# Fitting a nanobody to an Hpt domain

A binder at this site must cover greasy side chains on a helix while accommodating the charged and polar groups around them. The target is an Hpt domain-containing protein from Treponema sp., and the binder is a nanobody. All structures and outcomes here are computed predictions, with no assay behind them.

Target sequence: MEEILDIQWGLNLADNDEQLYRTLLEFYLSDNKFDVKELHRLIMISKDEAASYIHRVKGASRQIGAKAASSQGQLIEDILREKATGNLAPLINVFCGIYEKTLKAVNAYLGTEEN

Starting nanobody: EVQLVESGGGLVQAGGSLRLFCAASGFTGPVKYNAWLRQAPGKRREWVALISGSGSTVYADSVKDRFTISRDNAKNTVSLQMNSLKPEDTAIYFCARREKGRPELWGQGTQVTVSS

Here is the predicted structure of the unmutated complex.
Amino acid sequence: MEEILDIQWGLNLADNDEQLYRTLLEFYLSDNKFDVKELHRLIMISKDEAASYIHRVKGASRQIGAKAASSQGQLIEDILREKATGNLAPLINVFCGIYEKTLKAVNAYLGTEEN
Amino acid sequence: EVQLVESGGGLVQAGGSLRLFCAASGFTGPVKYNAWLRQAPGKRREWVALISGSGSTVYADSVKDRFTISRDNAKNTVSLQMNSLKPEDTAIYFCARREKGRPELWGQGTQVTVSS
């Protein structure tokens, strides 16, 4: 089971710079929003564009330590790029749940005082 | 008044390099971070590279090992060296700066176009 948000791992990627890490979390909330309607729209017109969309969200998730979102995003990306087979609908539903938990964890961390 | 002005954009072939510059004026406080972001047509703005006040850097996975953010405090400039450019890097690139206790400020952007 992958962690929803691994703070220490994300901090290590940000050179243990708390202000930098919090900036990445803020960008995650504002600049890397996942919209399931957009993903479905892209799937209808181009699997490659849909794969690029989820790839970007997956990468942003990895950078902050959101391991569950990153892992689930990878599963979806692999199917969209035809590197694996599977039913996208349930995998996307699981991703939406993980993403919501990720947002809650990010907001909870940002609500704490800087050390 | 505080300003950020980007320069160095242009047209380049895939595999080529560009160096972007961000000149800052009117800032007096300690920097919290500088950043480069980009926005491709029809896509959401994404951060590309960040440099903290202490000089720590972080890069988006899509540009890691190809782009380098640097800051020259004496010249009050931030730069982005972009190597091994791909058509996917085509975007308007914005620099941003945040000082402690102040809102983030943005430049007007500079166009980078990478032809195949």

Numbering runs sequentially along each chain, without an antibody scheme. At the start, the binder's W47, L50 and V58 cover a hydrophobic patch formed by the target's L20, L24 and F27. The binder's S52, S54 and S56 hydrogen-bond to a target loop carrying D15 and D17. Each mutant is compared with the template, the best design so far, and every swap is in the binder.

## CDR2 and the aspartate loop

Q: Is S54K, in CDR2, predicted to hold the target more firmly than the template does?

A: Yes, more firmly, and the swap is carried forward. The serine's hydrogen bond to the target's D17 goes, and the lysine only grazes that residue, but the binder's S56 gains a bond to D17. A positive charge near an acidic loop may also help, although no salt bridge appears.

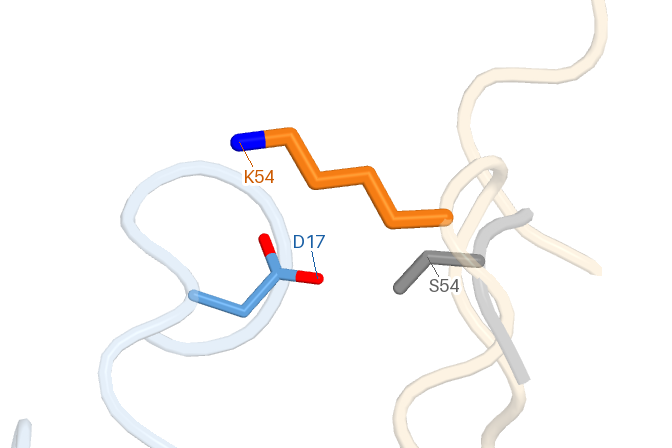
S54K beside the target's D17, with the old side chain gray, the new one orange and target residues blue. These views use one predicted model apiece and draw its polar contacts as dashes; the description keeps to bonds found in a majority of the models.

Q: Assess whether S56R+V58Y, both in CDR2, is likely to gain or lose affinity.

A: It is likely to lose a great deal, and the template stays. S56 hydrogen-bonds to both target aspartates, while V58 rests against the target's L20 and L24. The mutant has no reliable docked structure. Both replacements are bulkier, so crowding is plausible, but this pair cannot show which is responsible.

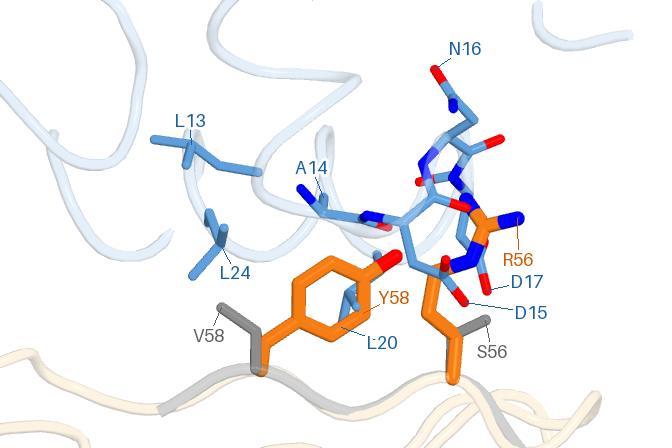
S56R+V58Y laid onto the earlier design's pose, near target residues including D15, D17, L20 and L24.

Q: Is S56R alone likely to make the binder stickier?

A: No, likely far less sticky, so it is dropped. Again the model cannot place the binder with confidence. Arginine complements aspartate in charge, but it probably cannot reproduce the serine's short-range bonds to the target's D15 and D17. This swap suffices for a large predicted loss, which leaves the effect of V58Y unknown.

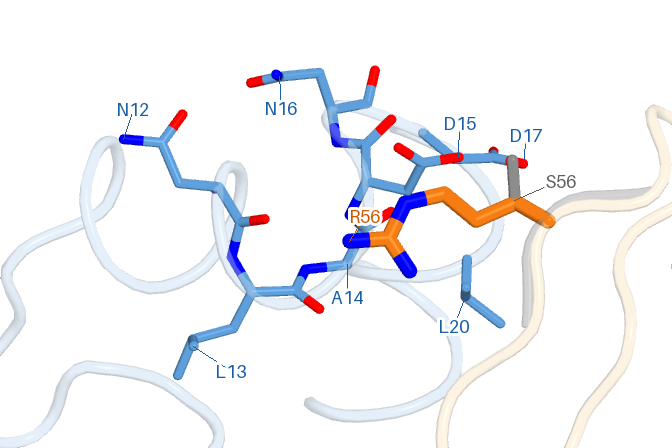
S56R laid onto the earlier design's pose, with the target's N12 through D17 and L20.

## The binder residues around target T23

Q: Quick check on Y33F, in CDR1: a predicted gain, loss or wash?

A: A wash, and the template keeps its tyrosine. Either ring lies against the target's T23, which suggests that the hydroxyl adds little.

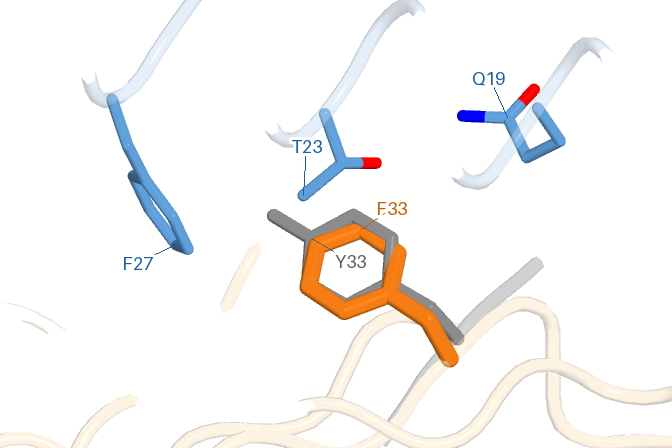
Y33F with the target's Q19, T23 and F27.

Q: Does Y33L+T57K, spanning CDR1 and CDR2, leave the target more tightly bound in the model?

A: Yes, more tightly, and both swaps join the template. Leucine keeps the contact with the target's T23, and position 57 only brushes the target's L20 as either threonine or lysine. The binder's framework residue L37 newly meets the target's F27. A smaller residue at 33 may let the surfaces settle together, but neither swap is tested alone, so neither earns the credit.

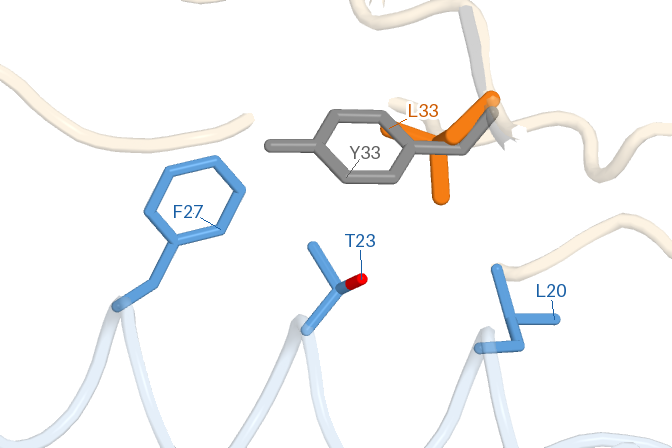
Y33L with the target's L20, T23 and F27.

## CDR2 between the loop and the helix

Q: Would S52Q be expected to gain or lose affinity?

A: A large loss is expected, and the swap is discarded. Serine hydrogen-bonds to the target's D17, whereas the glutamine mutant finds no dependable binding position. Glutamine can donate hydrogen bonds too, so the likely trouble is its size.

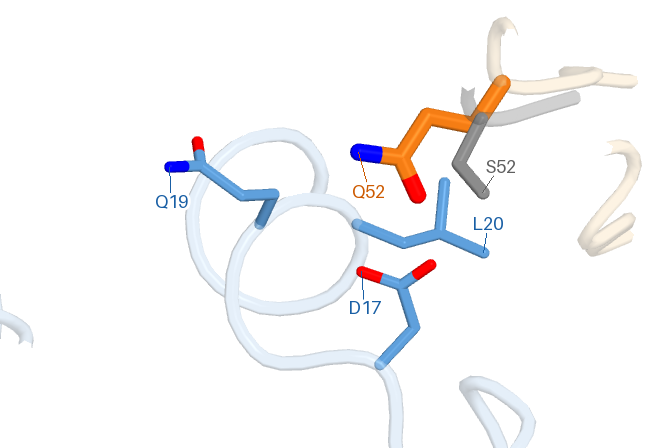
S52Q with the target's D17, Q19 and L20.

Q: Is L50S+S52T likely to make a stickier binder?

A: No, likely much less sticky, and the template stands. L50 touches the target's L20, T23, L24 and F27, a surface that a small polar serine is ill suited to cover. Threonine at 52 keeps a hydroxyl but adds a methyl beside the bond to the target's D17. With no trustworthy structure for the mutant, the loss cannot be divided between the swaps.

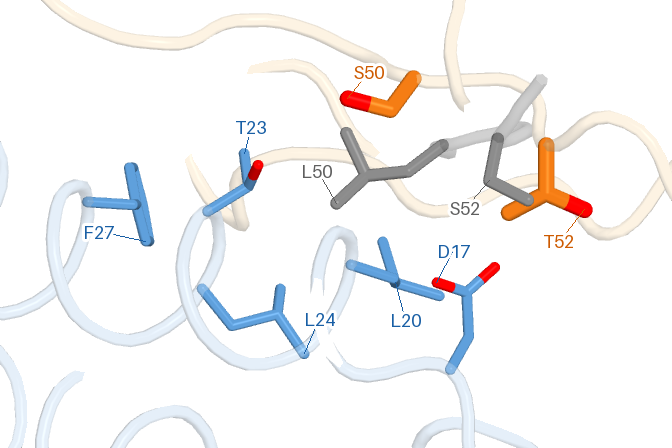
L50S+S52T with the target's D17, L20, T23, L24 and F27.

Q: Now L50G by itself: does the model give a gain, loss or wash?

A: A large loss, so leucine stays. Glycine makes no lasting contact where leucine reaches four target residues, and the binder's W47 also loses touch with the target's Q63. Removing the side chain probably leaves a hollow in the middle of the hydrophobic interface.

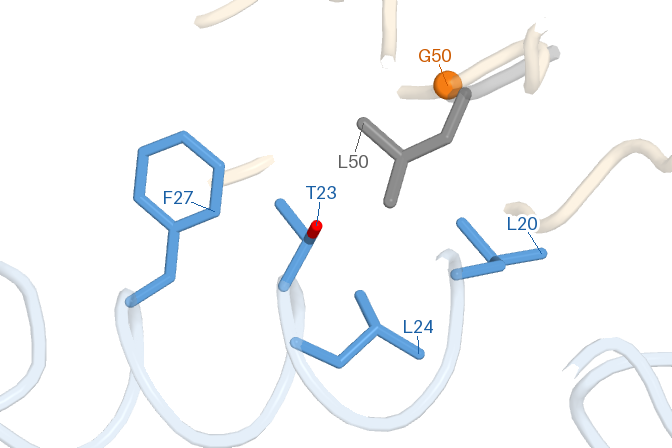
L50G with the target's L20, T23, L24 and F27.

## The polar rim at target Q19 and Q63

Q: Is the target predicted to be held more firmly after K32E, in CDR1?

A: No, about as firmly, and the swap is not kept. Lysine and glutamate both lean on the target's Q19. That neighbor is uncharged, which may explain why reversing the charge matters so little.

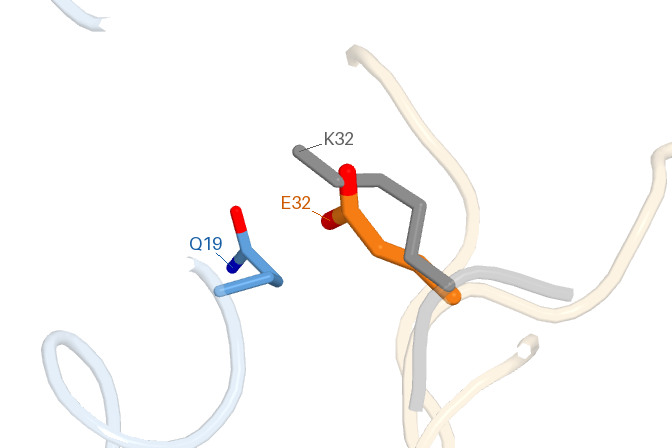
K32E beside the target's Q19.

Q: Assess L33T: is affinity likely to rise or fall?

A: Likely neither, so the template keeps leucine. Threonine preserves the contact with the target's T23 and adds a hydrogen bond to its Q19. Elsewhere, the binder's A35 meets the target's F27, its R98 settles against the target's E26, and its K43 no longer lies near the target's like-charged R56. These changes look helpful, and the contacts do not explain why no gain follows.

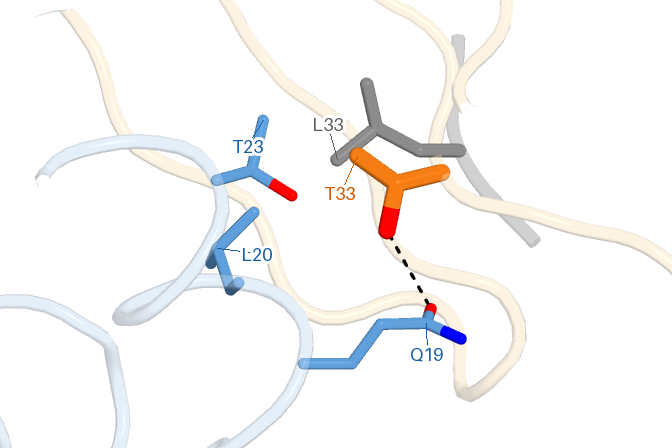
L33T with the target's Q19, L20 and T23.

Q: Should Y59F, in CDR2, make the binder stickier, according to the prediction?

A: No, stickiness is likely unchanged, and tyrosine remains. This position hydrogen-bonds to the target's Q63 through its backbone, which phenylalanine does equally well.

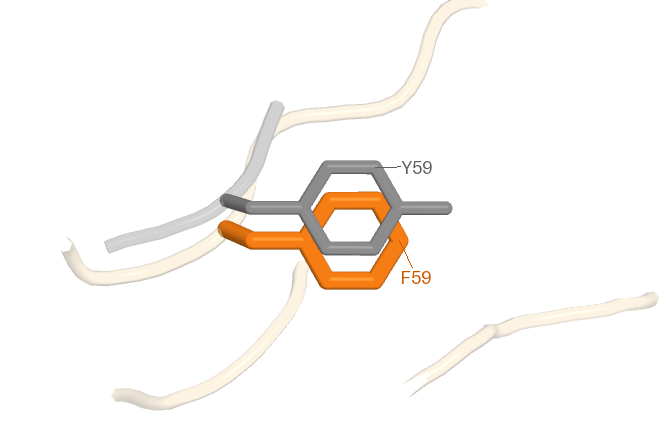
Y59F, with no target residue close enough to be drawn.

## CDR2 opposite target D15

Q: Quick check on S56K: a computed gain, loss or wash?

A: A loss, and serine stays. Lysine lies against the target's D15 and L20 but gives up the hydrogen bonds to D15 and D17. The binder's K43 also ceases to sit near the target's R56, yet any relief from repulsion is evidently too little. A well-placed hydroxyl seems to matter more here than an opposite charge.

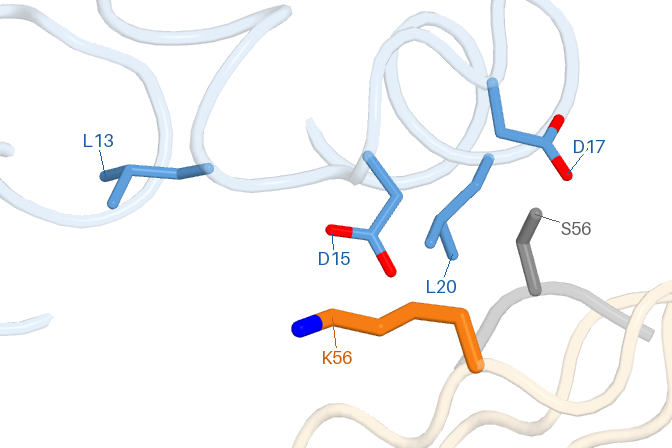
S56K with the target's L13, D15, D17 and L20.

Q: On the current template, which includes Y33L+T57K, is S56R predicted to tighten the hold?

A: No, it is predicted to loosen it greatly, and the template is unchanged. This time there is a structure to read. Arginine bonds to the backbone of the target's L13 and touches D15 and L20, but both aspartate hydrogen bonds vanish. The binder's L50 also loses the target's T23, and its V58 loses L24, suggesting that the long side chain disturbs the neighboring packing.

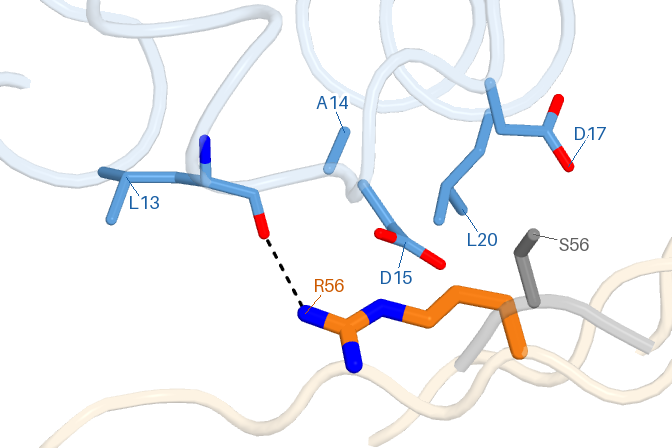
S56R with the target's L13, A14, D15, D17 and L20.

## CDR3, CDR2 and the helix face

Q: Is E104I, in CDR3, likely to gain or lose affinity?

A: It is likely to gain, and it enters the template. Glutamate has no consistent partner on the target. Isoleucine sits against the target's F27, and the binder's framework residue W106 now reaches that ring too. Replacing a charge with hydrocarbon probably buries the aromatic surface more fully.

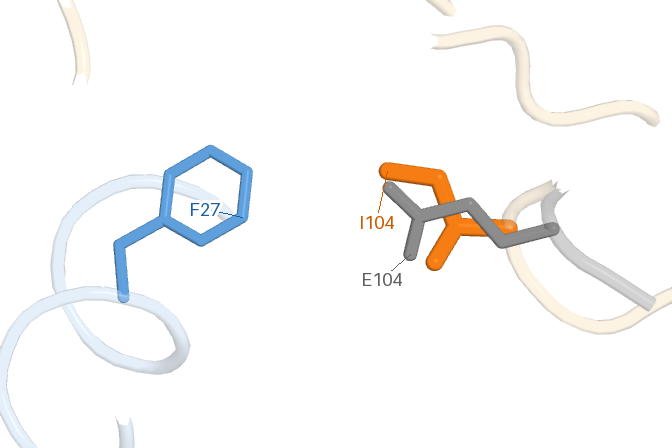
E104I beside the target's F27.

Q: Is V58W+I104T likely to make the binder stickier?

A: No, likely far less sticky, and neither swap is kept. Tryptophan retains valine's contacts with the target's L20 and L24 and adds a hydrogen bond to Q63, but loses A14. Threonine lets go of the target's F27. The binder's K32 also loses its bond to the target's Q19, while L33 parts from L20 and L37 from F27. Bulk at 58 may shift the binder, and polarity at 104 may expose the ring, but their effects cannot be separated.

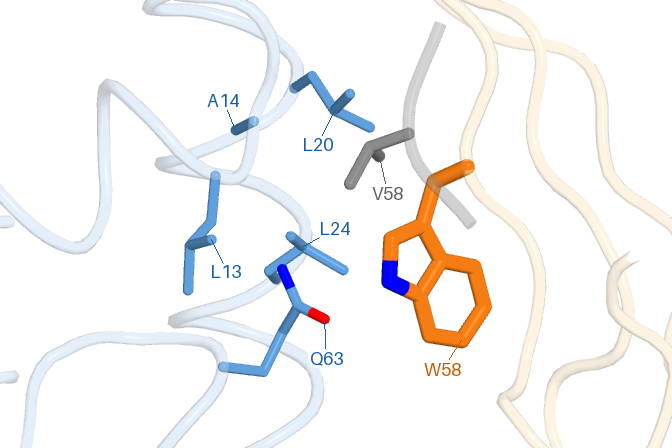
V58W with the target's L13, A14, L20, L24 and Q63.

Q: And S52T alone: a predicted gain, loss or wash?

A: A large loss, so serine is retained. It bonds to the target's D17 while touching L20, and the threonine mutant yields no credible complex. Since glutamine fares as badly, the space probably has little room for anything larger than serine.

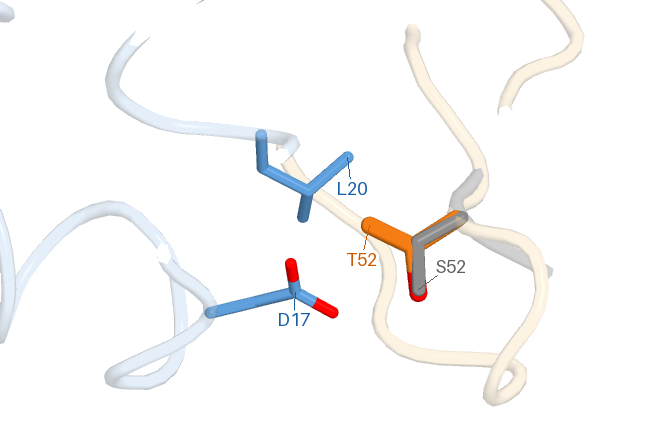
S52T laid onto the earlier design's pose, with the target's D17 and L20.

## The assembled interface

The best design overall is S54K+Y33L+T57K+E104I. It is predicted to bind far better than the starting nanobody, and its interface is modelled with confidence.

Final nanobody: EVQLVESGGGLVQAGGSLRLFCAASGFTGPVKLNAWLRQAPGKRREWVALISGKGSKVYADSVKDRFTISRDNAKNTVSLQMNSLKPEDTAIYFCARREKGRPILWGQGTQVTVSS

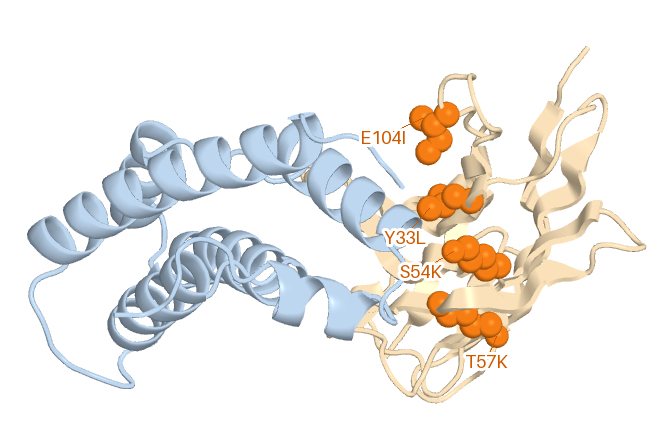
The whole final complex, with the target pale blue, the binder pale orange and the side chains that differ from the start as orange spheres.

The predictions favor hydrophobic cover for the target's L20, L24 and F27, with the binder's L50 at the center, W47 and V58 alongside, and L37, I104 and W106 around F27. At the target's D15 and D17 loop, they favor small hydroxyl side chains, serine at both 52 and 56, with lysine suited to position 54 instead.

The binder's positions 32, 33 and 59 tolerate the alternatives tried. The final model also has salt bridges from the binder's K32, R45, D61 and R98 to the target's E114, D31, R62 and E26, respectively, though their individual worth is not established.

The predictions argue against enlarging S52, placing a long basic residue at 56, or stripping the side chain from L50. Aromatic bulk at 58 and threonine at 104 deserve caution, although each appears only alongside another swap.